Target, a TetR family transcriptional regulator from Streptosporangiaceae: MVEDHDPLAWLGALLMTAYEVLGKLMGRLPVPISLPIPEGPDGPDAVEAITRARAALRDQPMDDITRSMIDRMCLEWLTVLDLGAMVRLAGAEEWRLEAMSYGINRCFALAEVVGPRLEE

Starting antibody Fv: VH: EVQLQQSGPELVKPGASVKISCKTSGYTFTDYVIYWVKQSLGKSLEWIGGNYIEVDAITYKQFFKGKATLTVDKSSSTAYMELRSLTSEDSAVYYCARIDPLPPRTLVFWGQGTSVTVSS VL: DIVMTQSQKFMSTSVGDRVSVTCKSSQNVGLLLAWYQQKPGQSPKALIYSISNRLSGVPDHFTGSGSGTDFTLTISNVQSADLAEYFCQQGLSVPFTFGGGTKLEIK

Predicted structure:
């Protein structure tokens, strides 16, 4: 059987797309937060960047509901990253890949709700 | 199996309102976004908005704010779209749709469509 | 909003031919490009997700390709059952936007 695609590779690419979307949302906060893009092995650590952003998010002058949705997006993103690490360590079990896809979909869904609220 | 069953065709007069139902089965209703799509005769598909049921939030395409109202009834696993102040430009087939977890961001499950005809 | 453009509204072909349906986006959409088939009187059916991955049950004579802003759906060995309209869709941001469609006519 010839595999035409690698599920972990394209889920990883989608996760990085979600990271970029999160960064755009963070830049539109009342007090903008910069979320640096990871660039190779010597680039910024995404986990550290999101952790710092979450700390800065707590003091934003905005409504609690929208702030908590952004924070949930951060947690969903970190959870998917950990699942991907477990796929590398323990193998590509179908339930892990499915869980990653659910988490990525939740990240995008949260962004779709938050984005319009930041424009108001 | 996932099914989206829409209400039947509507023939209505200008200025009236119509409420389209989308009854779902075969999955946990509150776990997924229900999207709504318009297709005018001979034209492409146009995204109207989404009901983000898990987080009790709604996002509309700007053009459809004030025209469409998205609601749900969680007890019957049914989504609704109401269109108000109808004109001939609202004559179209309207779809409800949902994603599958494993192709993220792609509309895999579609209702059969509801034809709305606005005539004087 | 991200504009999706399909420059050819109609394409005429014969059974057994190879056709290519093109789609251009107004900005980079990454991997978030899908193709849909719609037969007369039916709902759209997803064919391809993430540029090149076929959904289950989609014949292997449908092939997706491209990157960035330029995308192609290739139908090799066209069958009479392929008589349909084909739409591209970006899934990067809402509103999700679709190309204007390309109707494939079989001679």
């Amino acid at each position: 059987m010839v595999e035409d695609h690698d599920p972990l590779a394209w889920l990883g690419a989608l996760l990085m797309t979600a990271y970029e979307v999160l960064g755009k949302l963070m830049g539109r906060l009342p007090v903008p937060i910069s979320l640096p893009i990871p660039e190779g092995p010597d680039g910024p650590d995404a986990v550290e960047a999101i952790t710092r952003a979450r700390a800065a998010l707590r003091d934003q002058p905005m409504d609690d509901i929208t702030r908590s949705m952004i924070d949930r997006m951060c947690l969903e993103w970190l959870t998917v990253l950990d699942l991907g690490a477990m796929v590398r360590l323990a193998g590509a079990e179908e339930w892990r890949l499915e869980a990653m896809s659910y988490g990525i979909n939740r990240c995008f869904a949260l962004a779709e709700v938050v984005g319009p609220r930041l424009e108001e | 199996e996932v099914q989206l069953q829409q209400s039947g065709p509507e023939l209505v007069k200008p200025g009236a309102s119509v409420k389209i139902s989308c009854k779902t089965s075969g999955y946990t209703f509150t776990d997924y976004v229900i999207y709504w799509v318009k297709q005018s005769l001979g034209k492409s598909l146009e995204w109207i908005g989404g009901n983000y049921i898990e987080v009790d939030a709604i996002t509309y395409k700007q053009f459809f704010k004030g025209k469409a109202t998205l609601t749900v009834d969680k007890s019957s696993s049914t989504a609704y779209m109401e269109l108000r102040s109808l004109t001939s430009e609202d004559s179209a087939v309207y779809y409800c749709a949902r994603i599958d977890p494993l192709p993220p961001r792609t509309l895999v499950f579609w209702g059969q469509g509801t034809s709305v005809t606005v005539s004087s | 909003d991200i504009v999706m453009t399909q420059s050819q509204k109609f394409m005429s072909t014969s059974v057994g031919d190879r056709v290519s349906v093109t789609c251009k986006s107004s900005q980079n959409v990454g991997l978030l490009l899908a193709w849909y088939q719609q037969k007369p009187g039916q709902s759209p059916k997803a064919l391809i997700y993430s540029i090149s991955n076929r959904l289950s049950g989609v014949p292997d004579h449908f092939t997706g390709s491209g990157s960035g802003t330029d995308f192609t759906l290739t139908i090799s060995n066209v069958q009479s059952a392929d008589l349909a309209e084909y739409f591209c869709q970006q899934g990067l941001s809402v509103p999700f936007t679709f190309g204007g469609g390309t109707k494939l006519e079989i001679k």

The site is mostly helical. In the starting design, VH loops cover the target's S101 to V113, with VH Y35, VH Y52 and VH R105 converging on E112, while both chains touch the hydrophobic W10 and L14. Binder residues always carry VH or VL, numbered sequentially along each chain, and unprefixed residues are the target's.

All structures and outcomes here are computed predictions, untested by experiment. Each mutant is built on and compared with the reference, the best design so far.

## Mutant 1

What does VH V55D do in CDR-H2?

Result: Predicted affinity rises, and this becomes the reference. The valine only grazes M69, R72, L110 and V113, whereas aspartate forms a salt bridge with R106. VH E54 loses its bridge to R72, but fuller engagement of this arginine-bearing patch probably outweighs that.

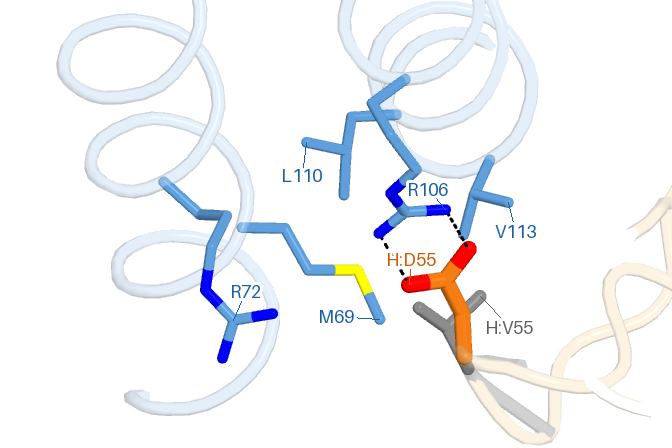
VH V55D near R72 and R106, with the old side chain gray, the new one orange and target residues blue. Each close-up shows one of several predicted models, with close polar atoms joined by dashes; a bond that most other predictions lack is treated as absent in the text.

## Mutant 2

How does VH L102G + VL V94A fare?

Result: It is a poorer predicted binder and is set aside. In CDR-H3, glycine trades leucine's packing against W10, L97, E98 and S101 for a backbone hydrogen bond to S101. VL A94 still touches E112. Removing the leucine side chain may loosen the loop, though either substitution could be responsible.

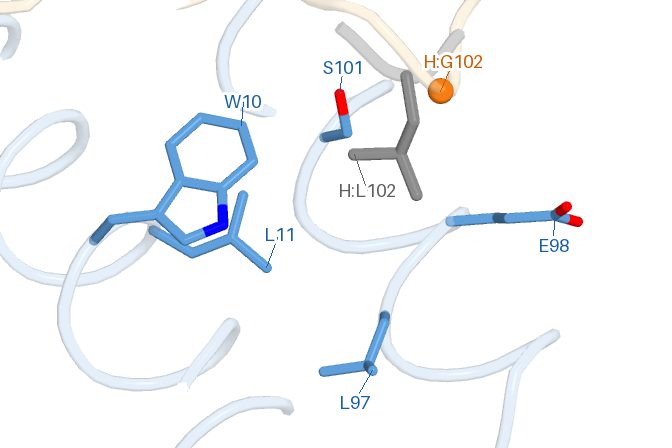
VH L102G beside W10, L97, E98 and S101.

## Mutant 3

What follows from VH E54D + A57K + P101S?

Result: Predicted affinity falls sharply, so the reference stays. The mutant has no reliable pose from which to read contacts. In the reference, VH E54 pairs with R106, VH A57 rests on V113, and the VH P101 backbone hydrogen-bonds to S101. Shorter reach, a bulky charge or a more flexible loop could each contribute.

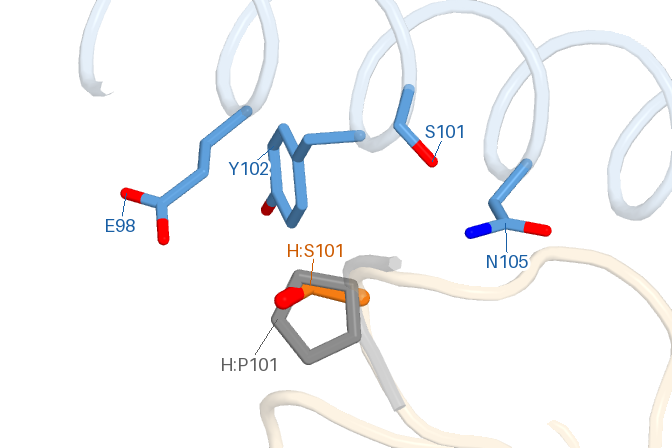
VH P101S near S101, Y102 and N105.

## Mutant 4

What happens with VH L102N?

Result: This is a better predicted binder and takes over as the reference. Asparagine keeps only leucine's contact with S101. Elsewhere, VH Y35 gains a hydrogen bond to E112, and VH P101 packs against N105 but loses its bond to S101. A polar side chain may suit the neighborhood of E98 and S101, although the contacts do not clearly explain the gain.

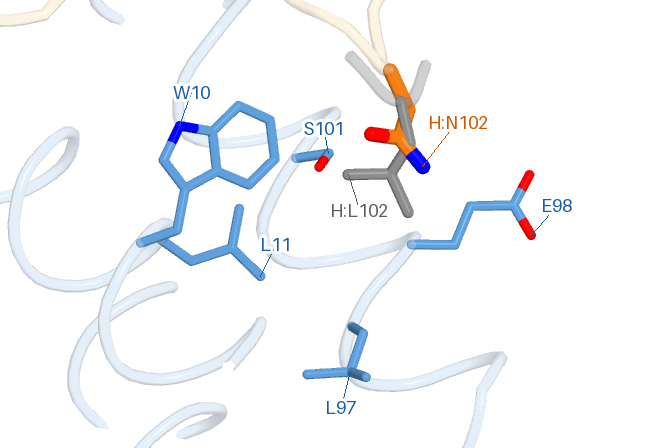
VH L102N beside W10, E98 and S101.

## Mutant 5

How does VH I99L + VL N53Y compare?

Result: Predicted affinity rises, and both substitutions carry forward. VH position 99 only brushes N105 with either residue. In CDR-L2, tyrosine packs against H5 and W10, where asparagine hardly reached W10. CDR-H3 also gains hydrogen bonds to S101 and a VH P103 contact with W10. Aromatic packing is a plausible cause, but neither substitution is tested alone.

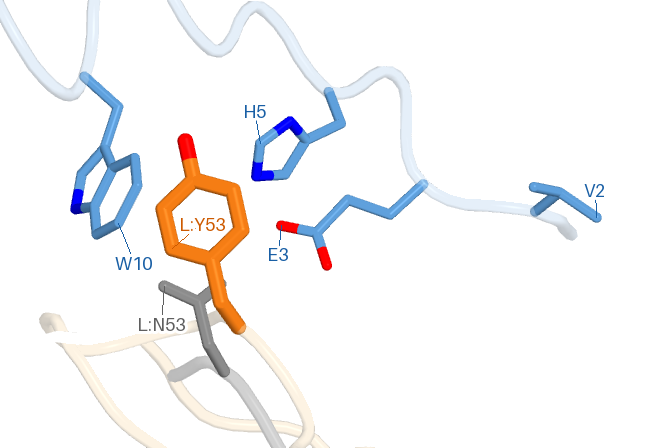
VL N53Y near H5 and W10.

## Mutant 6

What comes of VH Y32T + VL L31A + VL V94L?

Result: The mutant is a much poorer predicted binder and is dropped. VH T32 loses tyrosine's hydrogen bond to Y102, and VL A31 loses leucine's packing on A13 and L14. VL L94 still meets E112, but hydrogen bonds from VH T59 to the E112 backbone and from VL S50 to W10 disappear. Shortening side chains on both sides of the site probably unsettles the fit.

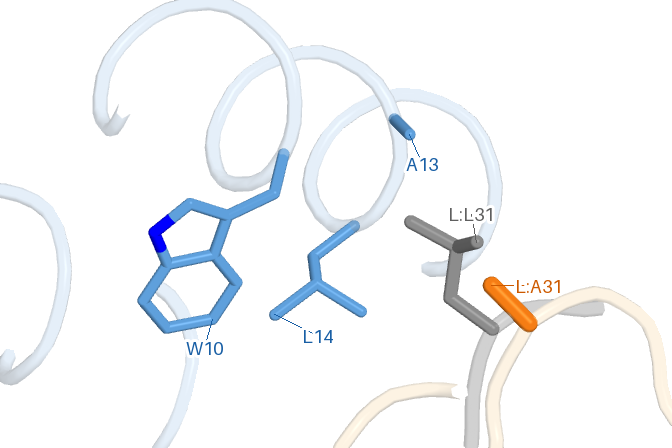
VL L31A near W10, A13 and L14.

## Mutant 7

What is the effect of VH Y35R + VL Y53H?

Result: Predicted affinity falls, and the reference stands. Despite its complementary charge, VH R35 scarcely reaches E112, to which the tyrosine hydrogen-bonds. VL H53 keeps W10 but loses H5, and CDR-H3 gives up some packing on W10 and L14. Thinner hydrophobic contact may matter, though the substitutions cannot be separated.

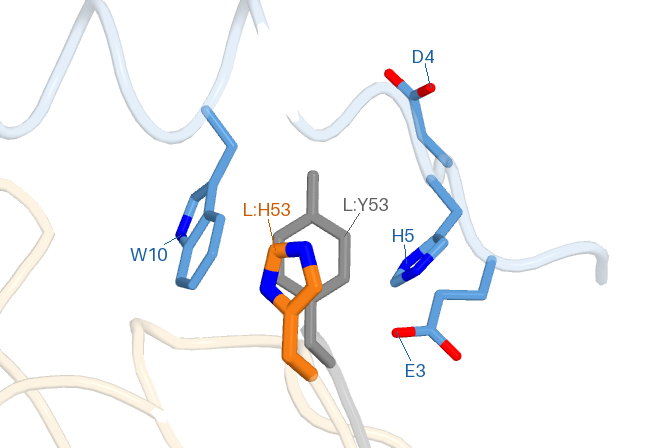
VL Y53H near H5 and W10.

## Mutant 8

How does VH P104I perform?

Result: It is a poorer predicted binder, so the reference keeps its proline. That residue packs on W10, L14 and N105, whereas isoleucine contacts the target's I104 and N105. VH N102 also lets go of S101, and VH P103 of W10. In this sequence context, removing the proline seems to shift the loop away from W10.

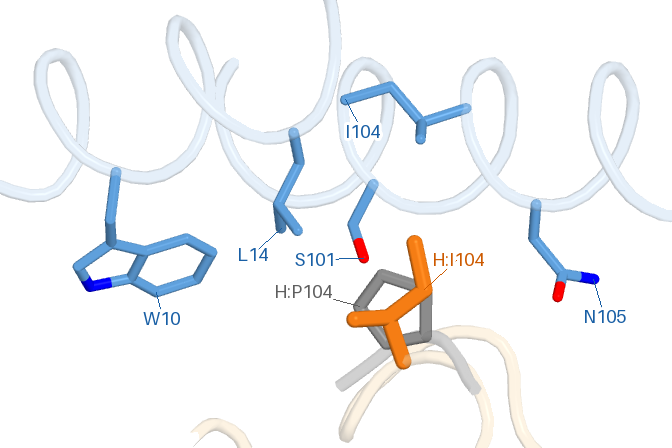
VH P104I among W10, L14, I104 and N105.

## Mutant 9

What does VH Y52K + VL L92N bring?

Result: Predicted affinity falls steeply, and the mutant is discarded. No dependable pose emerges. In the reference, VH Y52 lies across A109, E112 and V113 and hydrogen-bonds to E112, while VL L92 only skims T17, V21 and F108. Losing the well-seated ring is the likelier cause, since flexible lysine offers no comparable flat surface.

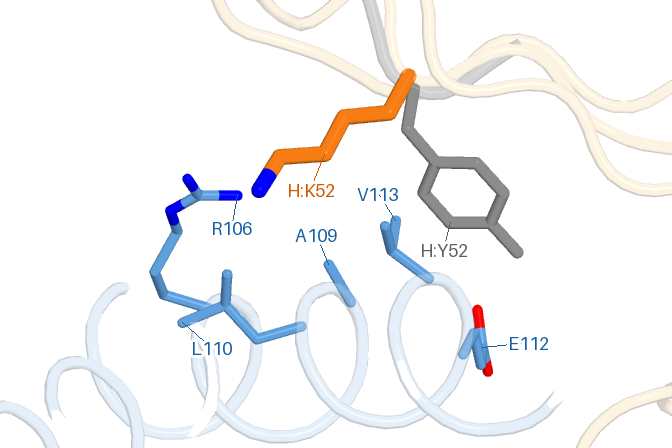
VH Y52K laid onto the reference pose, near A109, E112 and V113.

## Mutant 10

What happens with VL S50I in CDR-L2?

Result: Predicted affinity is essentially unchanged, and the serine stays. Isoleucine keeps the packing on W10 and adds L14, but cannot make serine's hydrogen bond to W10. VH N102 also loses its bond to S101. The hydrophobic gain and polar losses appear to cancel.

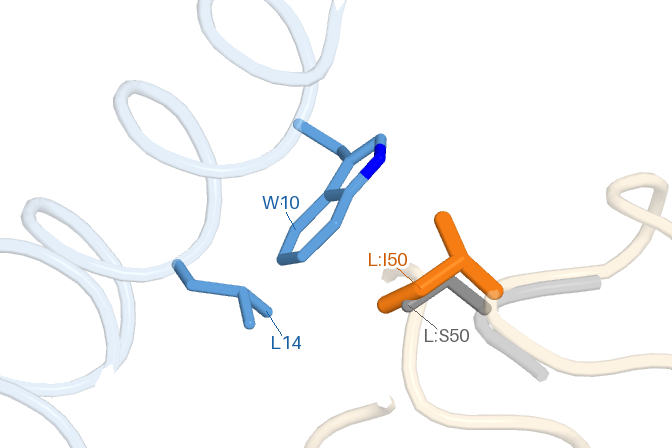
VL S50I beside W10 and L14.

## Mutant 11

How does VL L31V fare in CDR-L1?

Result: This mutant is a poorer predicted binder and is not kept. Leucine touches both A13 and L14, while the shorter valine reaches only L14. Together with the lost contacts of alanine in mutant 6, this suggests that reach matters here as well as hydrophobicity.

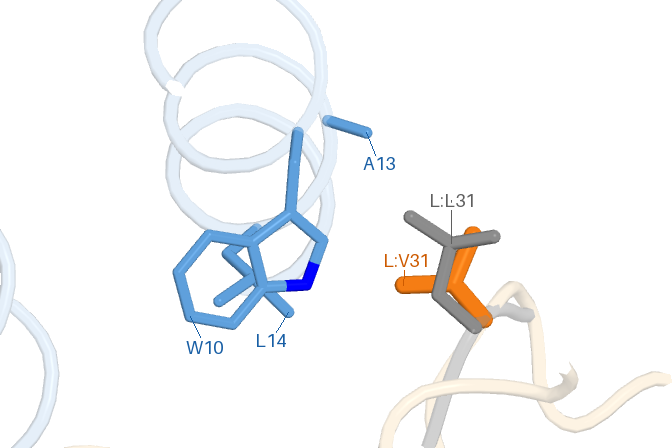
VL L31V near A13 and L14.

## Mutant 12

What follows from VH P103Y + VH P104I + VL G30R?

Result: Predicted affinity rises, making this the new reference. VL R30 packs on T17 and forms a salt bridge with E20, where glycine made no stable contact. VH Y103 loses proline's contact with W10, but VH I104 now packs against W10, L14, S101 and the target's I104. VH N102 moves from S101 to E98, and VH R105 gains a hydrogen bond to N105.

VH P104I alone lowers predicted affinity, so the gain appears to depend on its companions, through the added charge pair, a reshaped loop or both.

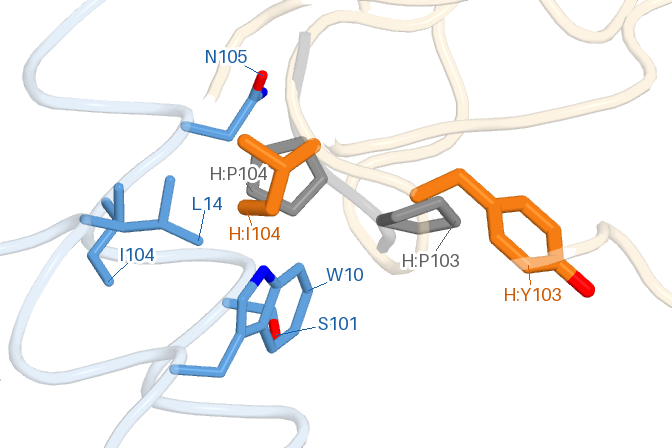
VH P103Y + P104I near W10, L14, S101, I104 and N105.

## Mutant 13

How does VH Y52E + VH D55Q + VL Y53N compare?

Result: It is a far poorer predicted binder, leaving the reference in place. VH E52 retains only V113 among tyrosine's partners and brings a negative charge near E112. VH Q55 touches M69 but loses aspartate's salt bridges to R72 and R106, and VL N53 leaves W10. VH Y32 also detaches from Y102. The losses are too widespread to blame on one substitution.

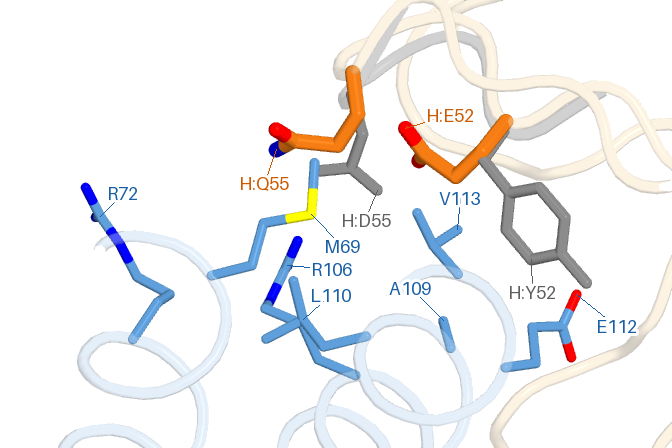
VH Y52E + D55Q near R72, R106, E112 and V113.

## Mutant 14

What does VH D55Y do?

Result: Predicted affinity holds about level, and aspartate is retained. Tyrosine replaces the salt bridges to R72 and R106 with packing on R72 and L110. This position apparently can engage the patch through either charge or a broad ring.

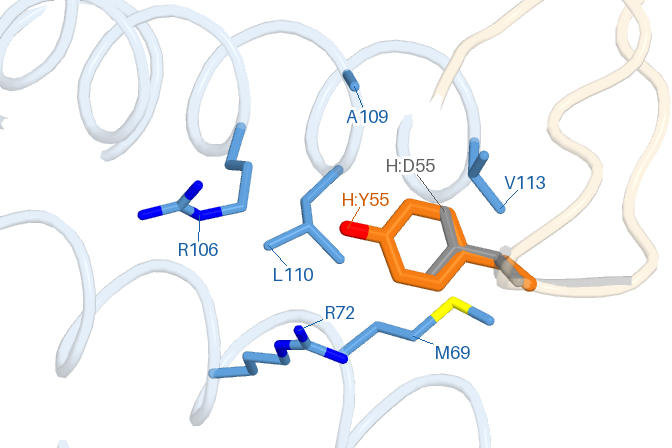
VH D55Y near R72, R106 and L110.

## Mutant 15

What is the effect of VH Y35H in CDR-H1?

Result: There is little change in predicted affinity, so the reference stands. Histidine makes no lasting target contact, giving up tyrosine's hydrogen bond to E112. That bond seems dispensable, perhaps because other residues also hold E112, and its loss is unlikely to explain mutant 7 by itself.

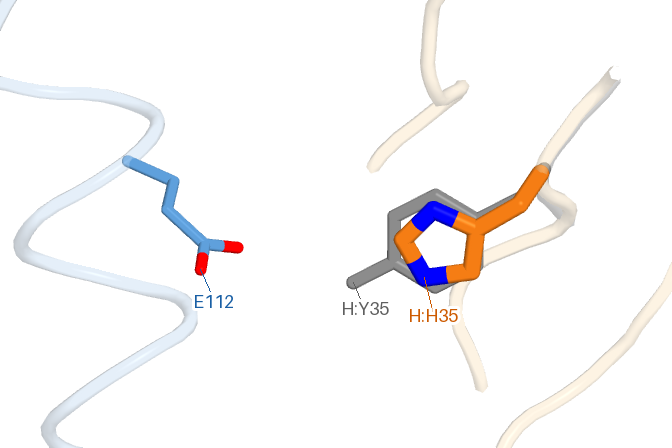
VH Y35H near E112.

## What the target wants

The best design is mutant 12, a far better predicted binder than the start, with a confidently modelled interface. It carries VH V55D + I99L + L102N + P103Y + P104I and VL G30R + N53Y.

Final sequence: VH: EVQLQQSGPELVKPGASVKISCKTSGYTFTDYVIYWVKQSLGKSLEWIGGNYIEDDAITYKQFFKGKATLTVDKSSSTAYMELRSLTSEDSAVYYCARLDPNYIRTLVFWGQGTSVTVSS VL: DIVMTQSQKFMSTSVGDRVSVTCKSSQNVRLLLAWYQQKPGQSPKALIYSISYRLSGVPDHFTGSGSGTDFTLTISNVQSADLAEYFCQQGLSVPFTFGGGTKLEIK

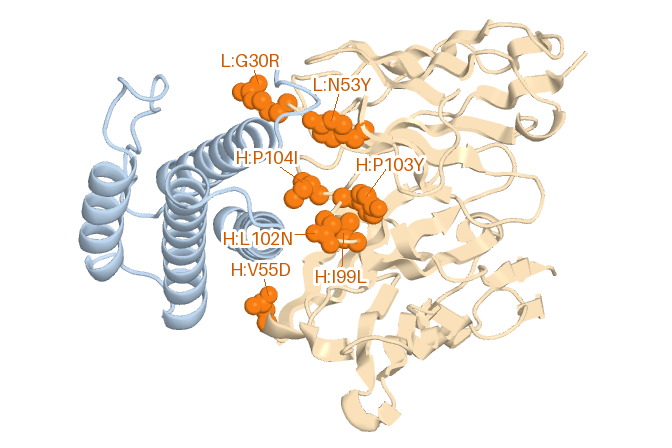
The final complex, with the target pale blue, the binder pale orange and side chains that differ from the start as orange spheres.

The predictions favor hydrophobic cover over W10 and L14, supplied by VL L31, VL L32, VL Y49, VL Y53 and VH I104, the last only alongside its companion substitutions. Around E112, they favor the ring of VH Y52, supported by the VH R105 salt bridge and the VH T59 hydrogen bond, with VH Y32 holding Y102 further along the helix.

Toward the edges, the favored design sets VH E54 and VH D55 against the R72 and R106 patch, and VL R30 against E20. Asparagine is preferred to leucine at VH 102. There is some latitude for tyrosine at VH 55, histidine at VH 35 and isoleucine at VL 50.

The predictions argue against shortening VL L31 or making VH P104I alone. On evidence from combined substitutions only, they also discourage a charged residue at VH 52, glycine at VH 102 and smaller side chains at VH 32 or VL 53.